# Designing a minibinder against a bacterial SRPBCC domain

A tryptophan in a loop is the most distinctive residue of this site on a bacterial ligand-binding SRPBCC domain-containing protein. The binder is a helical miniprotein of 69 residues. All structures and binding outcomes here are computed, with no experiment behind them.

Target sequence: MSPLRFESRLTAAAPTVWAEVSTMGGVNAELLPLMRMTHPAHAHRLESADAKPGAVLFRSWLLAFGVLPIDRHALSLERLYPGEGFDERSSSWMQRVWIHRRRITALDGSTCLVTDEVAFEPRVPLAAALLRRIVGGLFHHRHRRLRRRFGEVMS

Starting binder: MAETEEERDERYGERYVELLERVAAAGFLDDDALDDFFEFGKEVFKDDPEMLRKFRAKYRRYLRLRAAR

Modelled complex:
Amino acid sequence: MSPLRFESRLTAAAPTVWAEVSTMGGVNAELLPLMRMTHPAHAHRLESADAKPGAVLFRSWLLAFGVLPIDRHALSLERLYPGEGFDERSSSWMQRVWIHRRRITALDGSTCLVTDEVAFEPRVPLAAALLRRIVGGLFHHRHRRLRRRFGEVMS
Amino acid sequence: MAETEEERDERYGERYVELLERVAAAGFLDDDALDDFFEFGKEVFKDDPEMLRKFRAKYRRYLRLRAAR
Repeated sequence: MSPLRFESRLTAAAPTVWAEVSTMGGVNAELLPLMRMTHPAHAHRLESADAKPGAVLFRSWLLAFGVLPIDRHALSLERLYPGEGFDERSSSWMQRVWIHRRRITALDGSTCLVTDEVAFEPRVPLAAALLRRIVGGLFHHRHRRLRRRFGEVMS
Repeated sequence: MAETEEERDERYGERYVELLERVAAAGFLDDDALDDFFEFGKEVFKDDPEMLRKFRAKYRRYLRLRAAR
């Protein structure tokens, strides 16, 4: 499948945005109310995880509307760029492979660009079109939450 | 237990995919599939009494609706 791409220009400095979105609290602030990811207490912050490429950092329940388990996500990073982003390559009950690359790029001292690239291969091929719509809607929602939280740069 | 967490997760994932493939092929979630999802949930959450209670409550509601058809 071709990758999905999303971007937002935020009226917040890149380090400010990174400090939030590099935590599971920040990730869930983007996902709620549509979704919530569970995590163990020790994995609250991505930078505190001792990531080895290909190693599962933790397993997460994906909870639709915060309550209904719909997937079991085995989170793994190919690379972490502290302050700048990450390259995720994970698997789950639903996804044979899940690729998510996020970058936070300073535009100036008080604004940044957040980009997301997402690609995946479902384990249920008949669900591919539906999952693409769901994932697309979810990342649209995540970017709406980011813009509401940090402000949107208007040109 | 001899089964690792990774092995158990993969086994559960394979079962979950099998159930979803049946629903996708059928085009709707029939009674047999709902029964099988409930049995699967009981196994997955066997050590989580709160989740099991919620699953049982939802299944009882479903059974009442099914009986009313």

The tryptophan is the target's Trp93. Mutations always refer to the binder, and each mutant is compared with the reference, the best design so far.

## p.Asp9Asn and p.Leu20Lys

This helix 1 pair is strongly disfavored by the calculation. In the reference, binder Asp9 forms a salt bridge with target Arg59 and hydrogen bonds with Trp93, while binder Leu20 rests against target Met94. The mutant has no reliable pose. Either neutralizing the aspartate or putting a charge beside the methionine could be responsible.

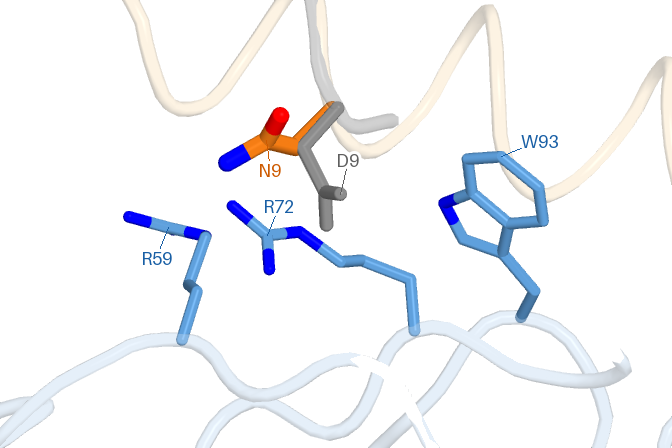
The p.Asp9Asn mutation overlaid on the reference pose near target Arg59, Arg72 and Trp93, with the old side chain gray, the new one orange and target residues blue. Only one of the repeated predictions is pictured each time, with dashes for its possible hydrogen bonds; a bond that most other predictions lack is treated as absent in the text.

## p.Tyr16Arg

Computed binding goes down sharply. Binder Tyr16, in helix 1, hydrogen-bonds to the backbone of target Ile70 and lies against Ile70, Trp93 and Met94. Arginine can also donate hydrogen bonds, but yields no dependable complex. Its flexible, charged chain probably replaces an aromatic ring poorly in these nonpolar surroundings.

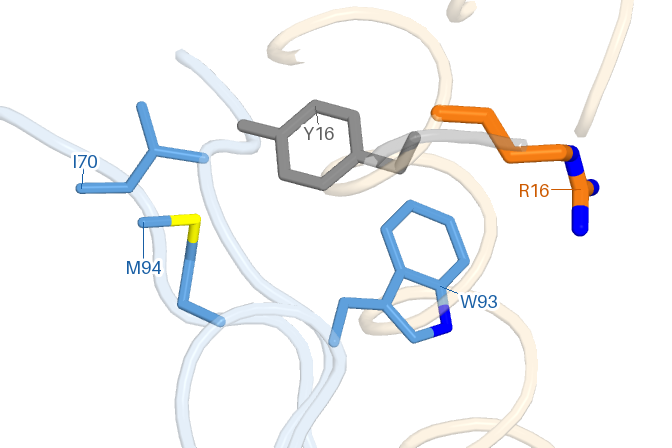
The p.Tyr16Arg mutation overlaid on the reference pose, with target Ile70, Trp93 and Met94.

## p.Glu21Gln

The score is essentially unchanged. Like the glutamate, Gln21 in helix 1 touches target Val124, so the charge seems dispensable. Elsewhere, binder Glu10 gains a salt bridge to target Arg123 while binder Asp9 loses its hydrogen bonds to target Trp93. The reference stays.

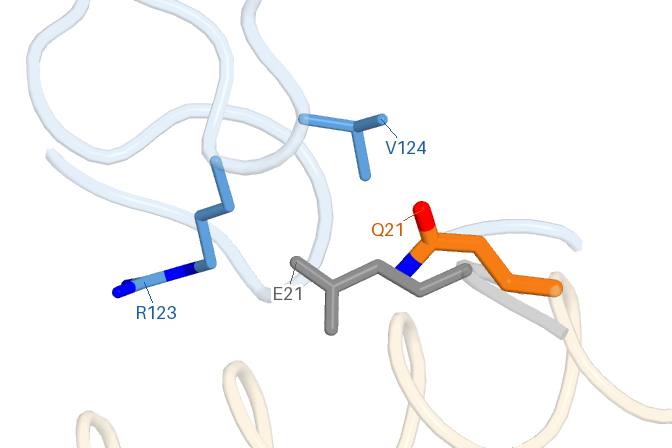
The p.Glu21Gln mutation beside target Arg123 and Val124.

## p.Tyr16Glu and p.Lys58Arg

This mutant is far inferior by the score, and its placement is uncertain. Binder Lys58, in helix 3, has no steady target contact in the reference, and arginine keeps its charge. The likelier cause is therefore glutamate replacing the Tyr16 ring against target Ile70, Trp93 and Met94.

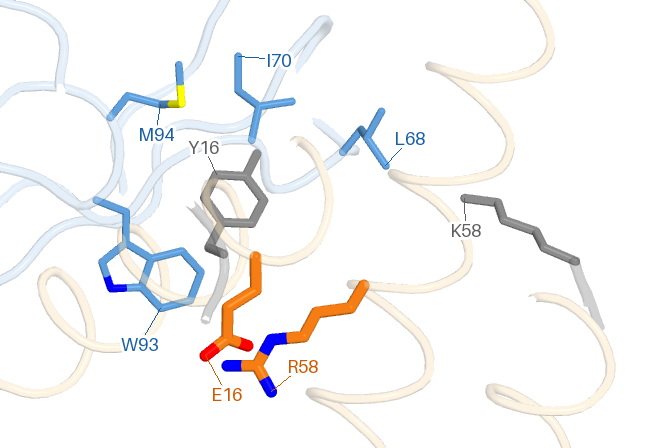
The p.Tyr16Glu and p.Lys58Arg mutations overlaid on the reference pose, with target Leu68, Ile70, Trp93 and Met94.

## p.Asp9Asn and p.Tyr12Lys

The pair is predicted to impair binding severely, leaving no credible pose. It removes both the charge that pairs with target Arg59 and a helix 1 ring that leans on target Trp93. Asn9 again has a companion mutation, so its own cost remains unknown.

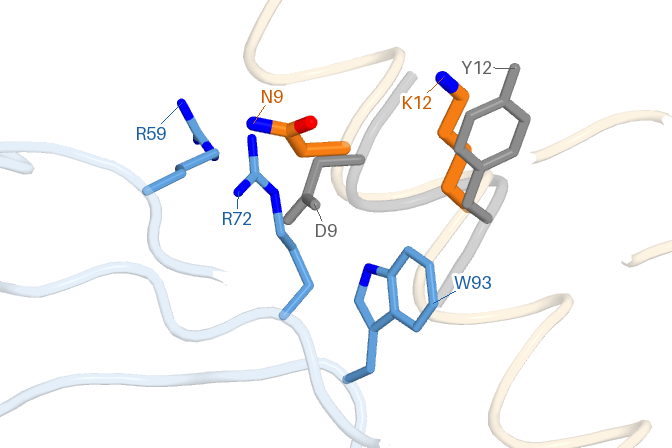
The p.Asp9Asn and p.Tyr12Lys mutations overlaid on the reference pose, with target Arg59, Arg72 and Trp93.

## p.Val17Leu and p.Leu20Gln

The calculation heavily disfavors this mutant and cannot place it with confidence. In the reference, binder Val17 touches target Arg123, and binder Leu20 meets target Met94. Polar glutamine may suit the methionine poorly, though crowding by the larger Leu17 is also possible.

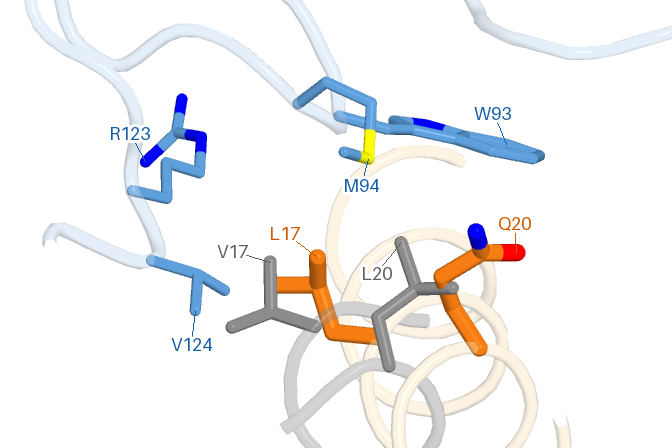
The p.Val17Leu and p.Leu20Gln mutations, with target Trp93, Met94, Arg123 and Val124.

## p.Met51Asp and p.Lys58Val

Computed binding drops steeply with these helix 3 mutations, and no clear pose emerges. Binder Met51 normally contacts target Pro69, whose nonpolar ring offers a carboxylate no partner. Aspartate and valine also form helices less readily than the residues they replace, so either could contribute.

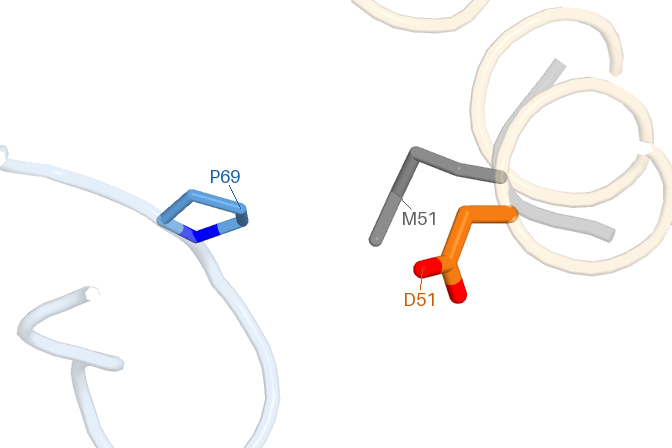
The p.Met51Asp mutation overlaid on the reference pose beside target Pro69.

## p.Gly41Phe

This mutation is predicted to improve binding. Binder Gly41, in helix 2, makes no lasting target contact, whereas phenylalanine reaches target Trp61, Pro69 and Trp93. The ring apparently fills a vacant hydrophobic space, and replacing glycine may also steady the helix. This mutant becomes the reference.

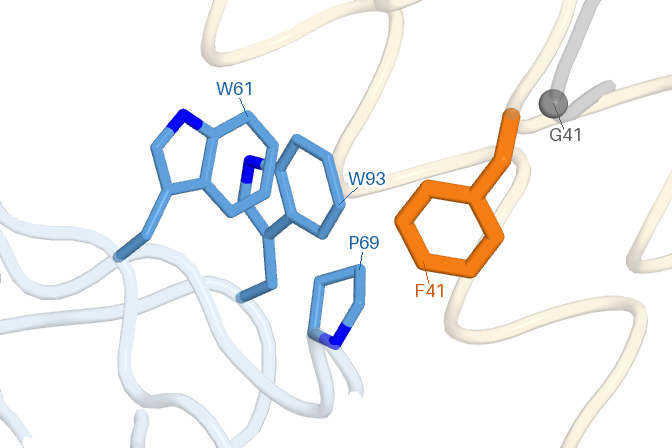
The p.Gly41Phe mutation among target Trp61, Pro69 and Trp93.

## p.Gly13Arg and p.Phe37Tyr

The double mutant is superior by the score. In helix 1, Gly13 only grazes target Trp93, while Arg13 lies against Trp93 and Arg123, despite sharing the latter's positive charge. In helix 2, Phe37 has no steady target contact, but tyrosine adds a hydroxyl, and Tyr37 hydrogen-bonds to the backbone of target Pro69. Binder Lys58 also gains contact with target Leu68.

This comparison cannot divide the credit, and both mutations enter the reference.

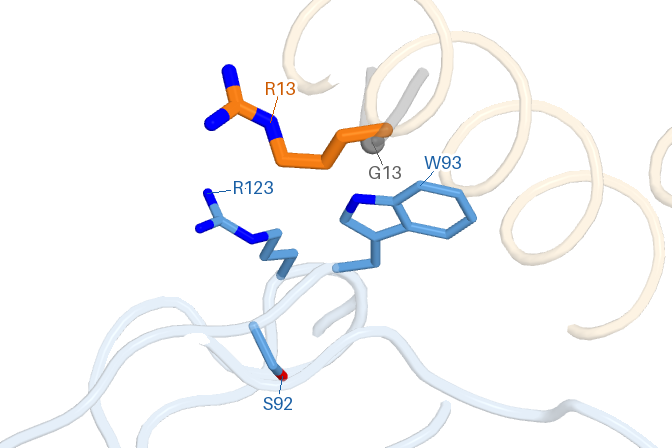
The p.Gly13Arg mutation near target Ser92, Trp93 and Arg123.

## p.Glu21Arg

Computed binding holds about level. Binder Arg21 touches target Val124 just as glutamate does. Since reversing the charge matters so little, the contact probably relies on the aliphatic stem that both share. The reference keeps Glu21.

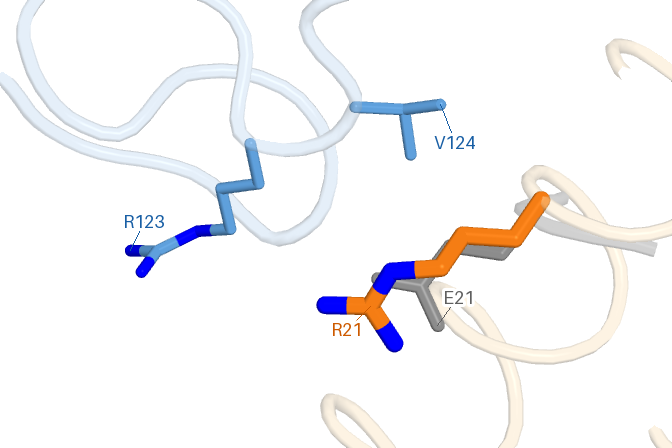
The p.Glu21Arg mutation beside target Arg123 and Val124.

## p.Ala24Leu and p.Lys58Val

This pair is markedly inferior by the score and has no trustworthy pose. Binder Ala24, in helix 1, sits against target Leu126, where leucine may be too bulky. Binder Lys58 now lies along target Val67 and Leu68, which the shorter valine may not reach. Neither effect is isolated.

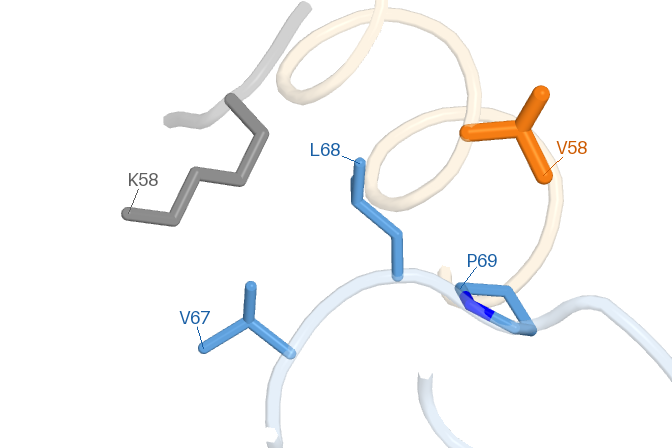
The p.Lys58Val mutation overlaid on the reference pose, with target Val67, Leu68 and Pro69.

## p.Leu20Pro

Proline is predicted to impair binding greatly, and the complex becomes uncertain. It removes the leucine that meets target Met94 and, lacking a backbone NH, probably distorts helix 1. Lost packing could also explain the Lys20 and Gln20 mutants, although both carry another mutation.

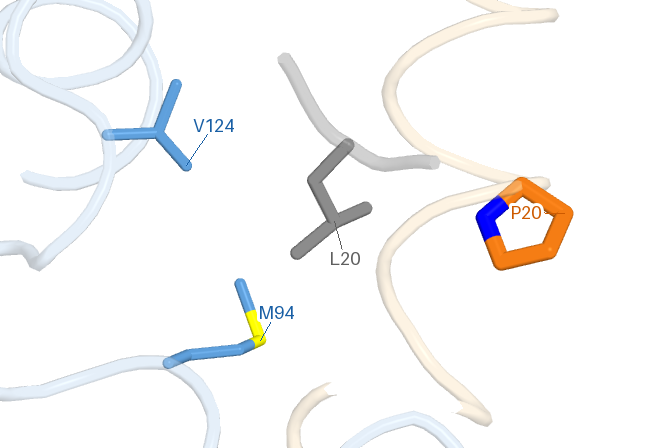
The p.Leu20Pro mutation overlaid on the reference pose, with target Met94 and Val124.

## p.Phe41Leu

Leucine is disfavored by the calculation. Binder Phe41 spans target Trp61, Pro69 and Trp93, but Leu41 reaches only the proline. Binder Tyr16 also stops packing against target Ile70, and small gains elsewhere do not compensate. Hydrophobicity alone seems insufficient, with the larger, flat ring better suited to the tryptophans.

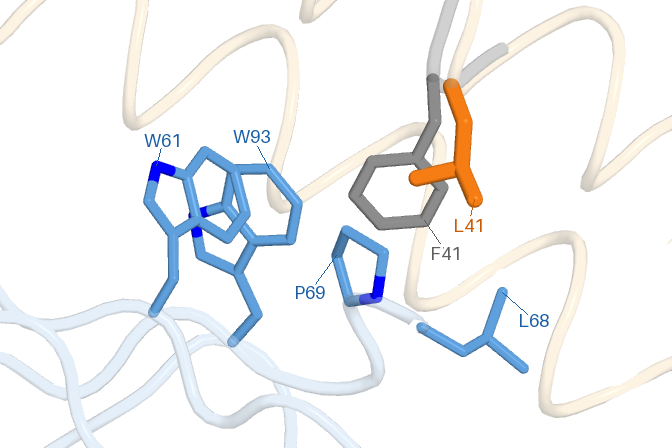
The p.Phe41Leu mutation, with target Trp61, Leu68, Pro69 and Trp93.

## p.Arg13Gly

Restoring glycine leaves the score about the same. Most of this position's packing against target Trp93 and Arg123 disappears, but so does the close approach of like charges. Binder Asp9 regains a backbone hydrogen bond to target Trp93, and binder Tyr16 again touches target Met94.

Because Tyr37 remains, this mutant points to p.Phe37Tyr as the main source of the earlier gain. The reference retains Arg13.

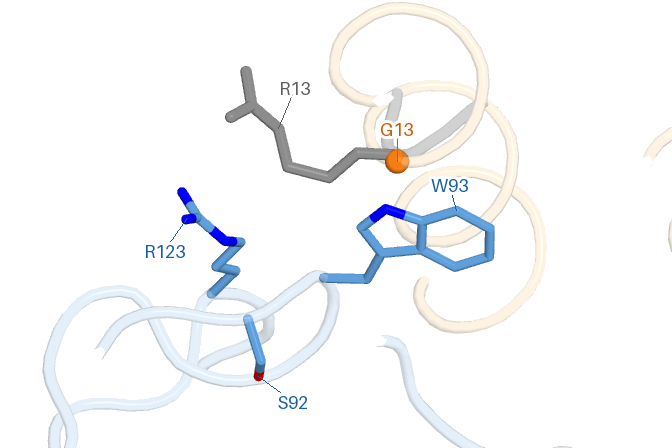
The p.Arg13Gly mutation near target Ser92, Trp93 and Arg123.

## p.Tyr16Trp and p.Glu21Lys

The calculation has no real preference between this mutant and the reference, which stays. Binder Trp16 preserves the hydrogen bond to the target's Ile70 backbone and the packing against Ile70 and Trp93. Binder Lys21 still touches target Val124. Unlike arginine or glutamate, tryptophan offers both a ring and a donor, which plausibly explains its tolerance at position 16.

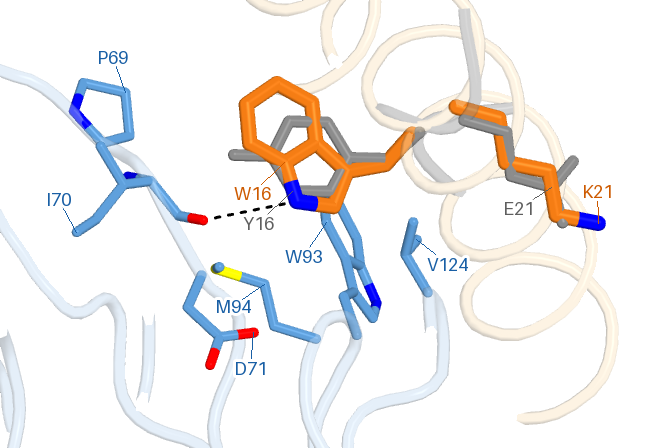
The p.Tyr16Trp and p.Glu21Lys mutations, with target Pro69, Ile70, Asp71, Trp93, Met94 and Val124.

## p.Phe40His and p.Met51Leu

Computed binding goes down a long way, and the binder adopts a different pose. In the reference, Phe40 in helix 2 rests on target Trp93, while Met51 only brushes target Leu63. Now binder His40 meets target Arg123 and Val124, and binder Leu51 meets target Trp93. The smaller, more polar histidine may hold the tryptophan poorly, but the pair cannot be disentangled.

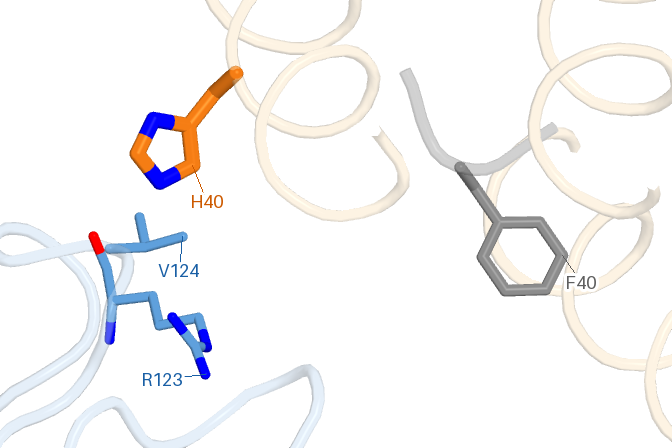
The p.Phe40His mutation near target Arg123 and Val124, with the old binder overlaid on the new pose.

## What the target wants from a binder

The best design carries p.Gly13Arg, p.Phe37Tyr and p.Gly41Phe. It is far superior to the start by the score, with a confidently predicted interface.

Final binder: MAETEEERDERYRERYVELLERVAAAGFLDDDALDDYFEFFKEVFKDDPEMLRKFRAKYRRYLRLRAAR

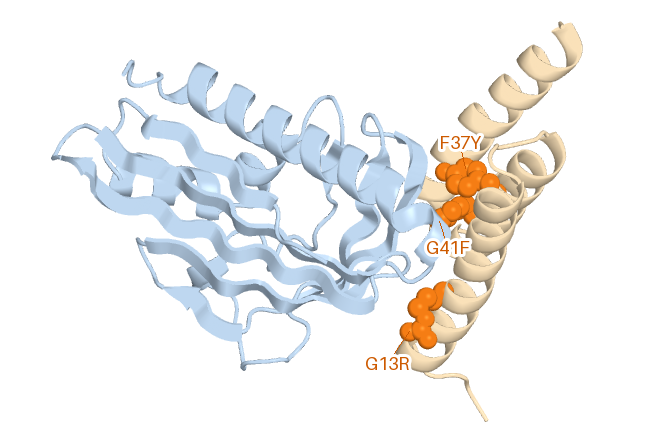
The final complex, with the target pale blue, the binder pale orange and side chains that differ from the start as orange spheres.

The predictions favor a largely aromatic surface against target Trp61, Pro69 and Trp93. Binder Phe41 spans these residues better than leucine or glycine, alongside Tyr12, Phe40, Val44, Phe45 and Phe55. They also favor hydrogen bonds to the target backbone, from Tyr37 to Pro69 and from tyrosine or tryptophan at position 16 to Ile70.

Binder position 21 accepts long side chains of either charge or none, and position 13 accepts glycine or arginine. Charged residues at 16 and proline at 20 are best avoided. Keeping binder Asp9, Tyr12, Val17, Leu20, Ala24, Phe40, Met51 and Lys58 is prudent, although that evidence comes mostly from paired mutations.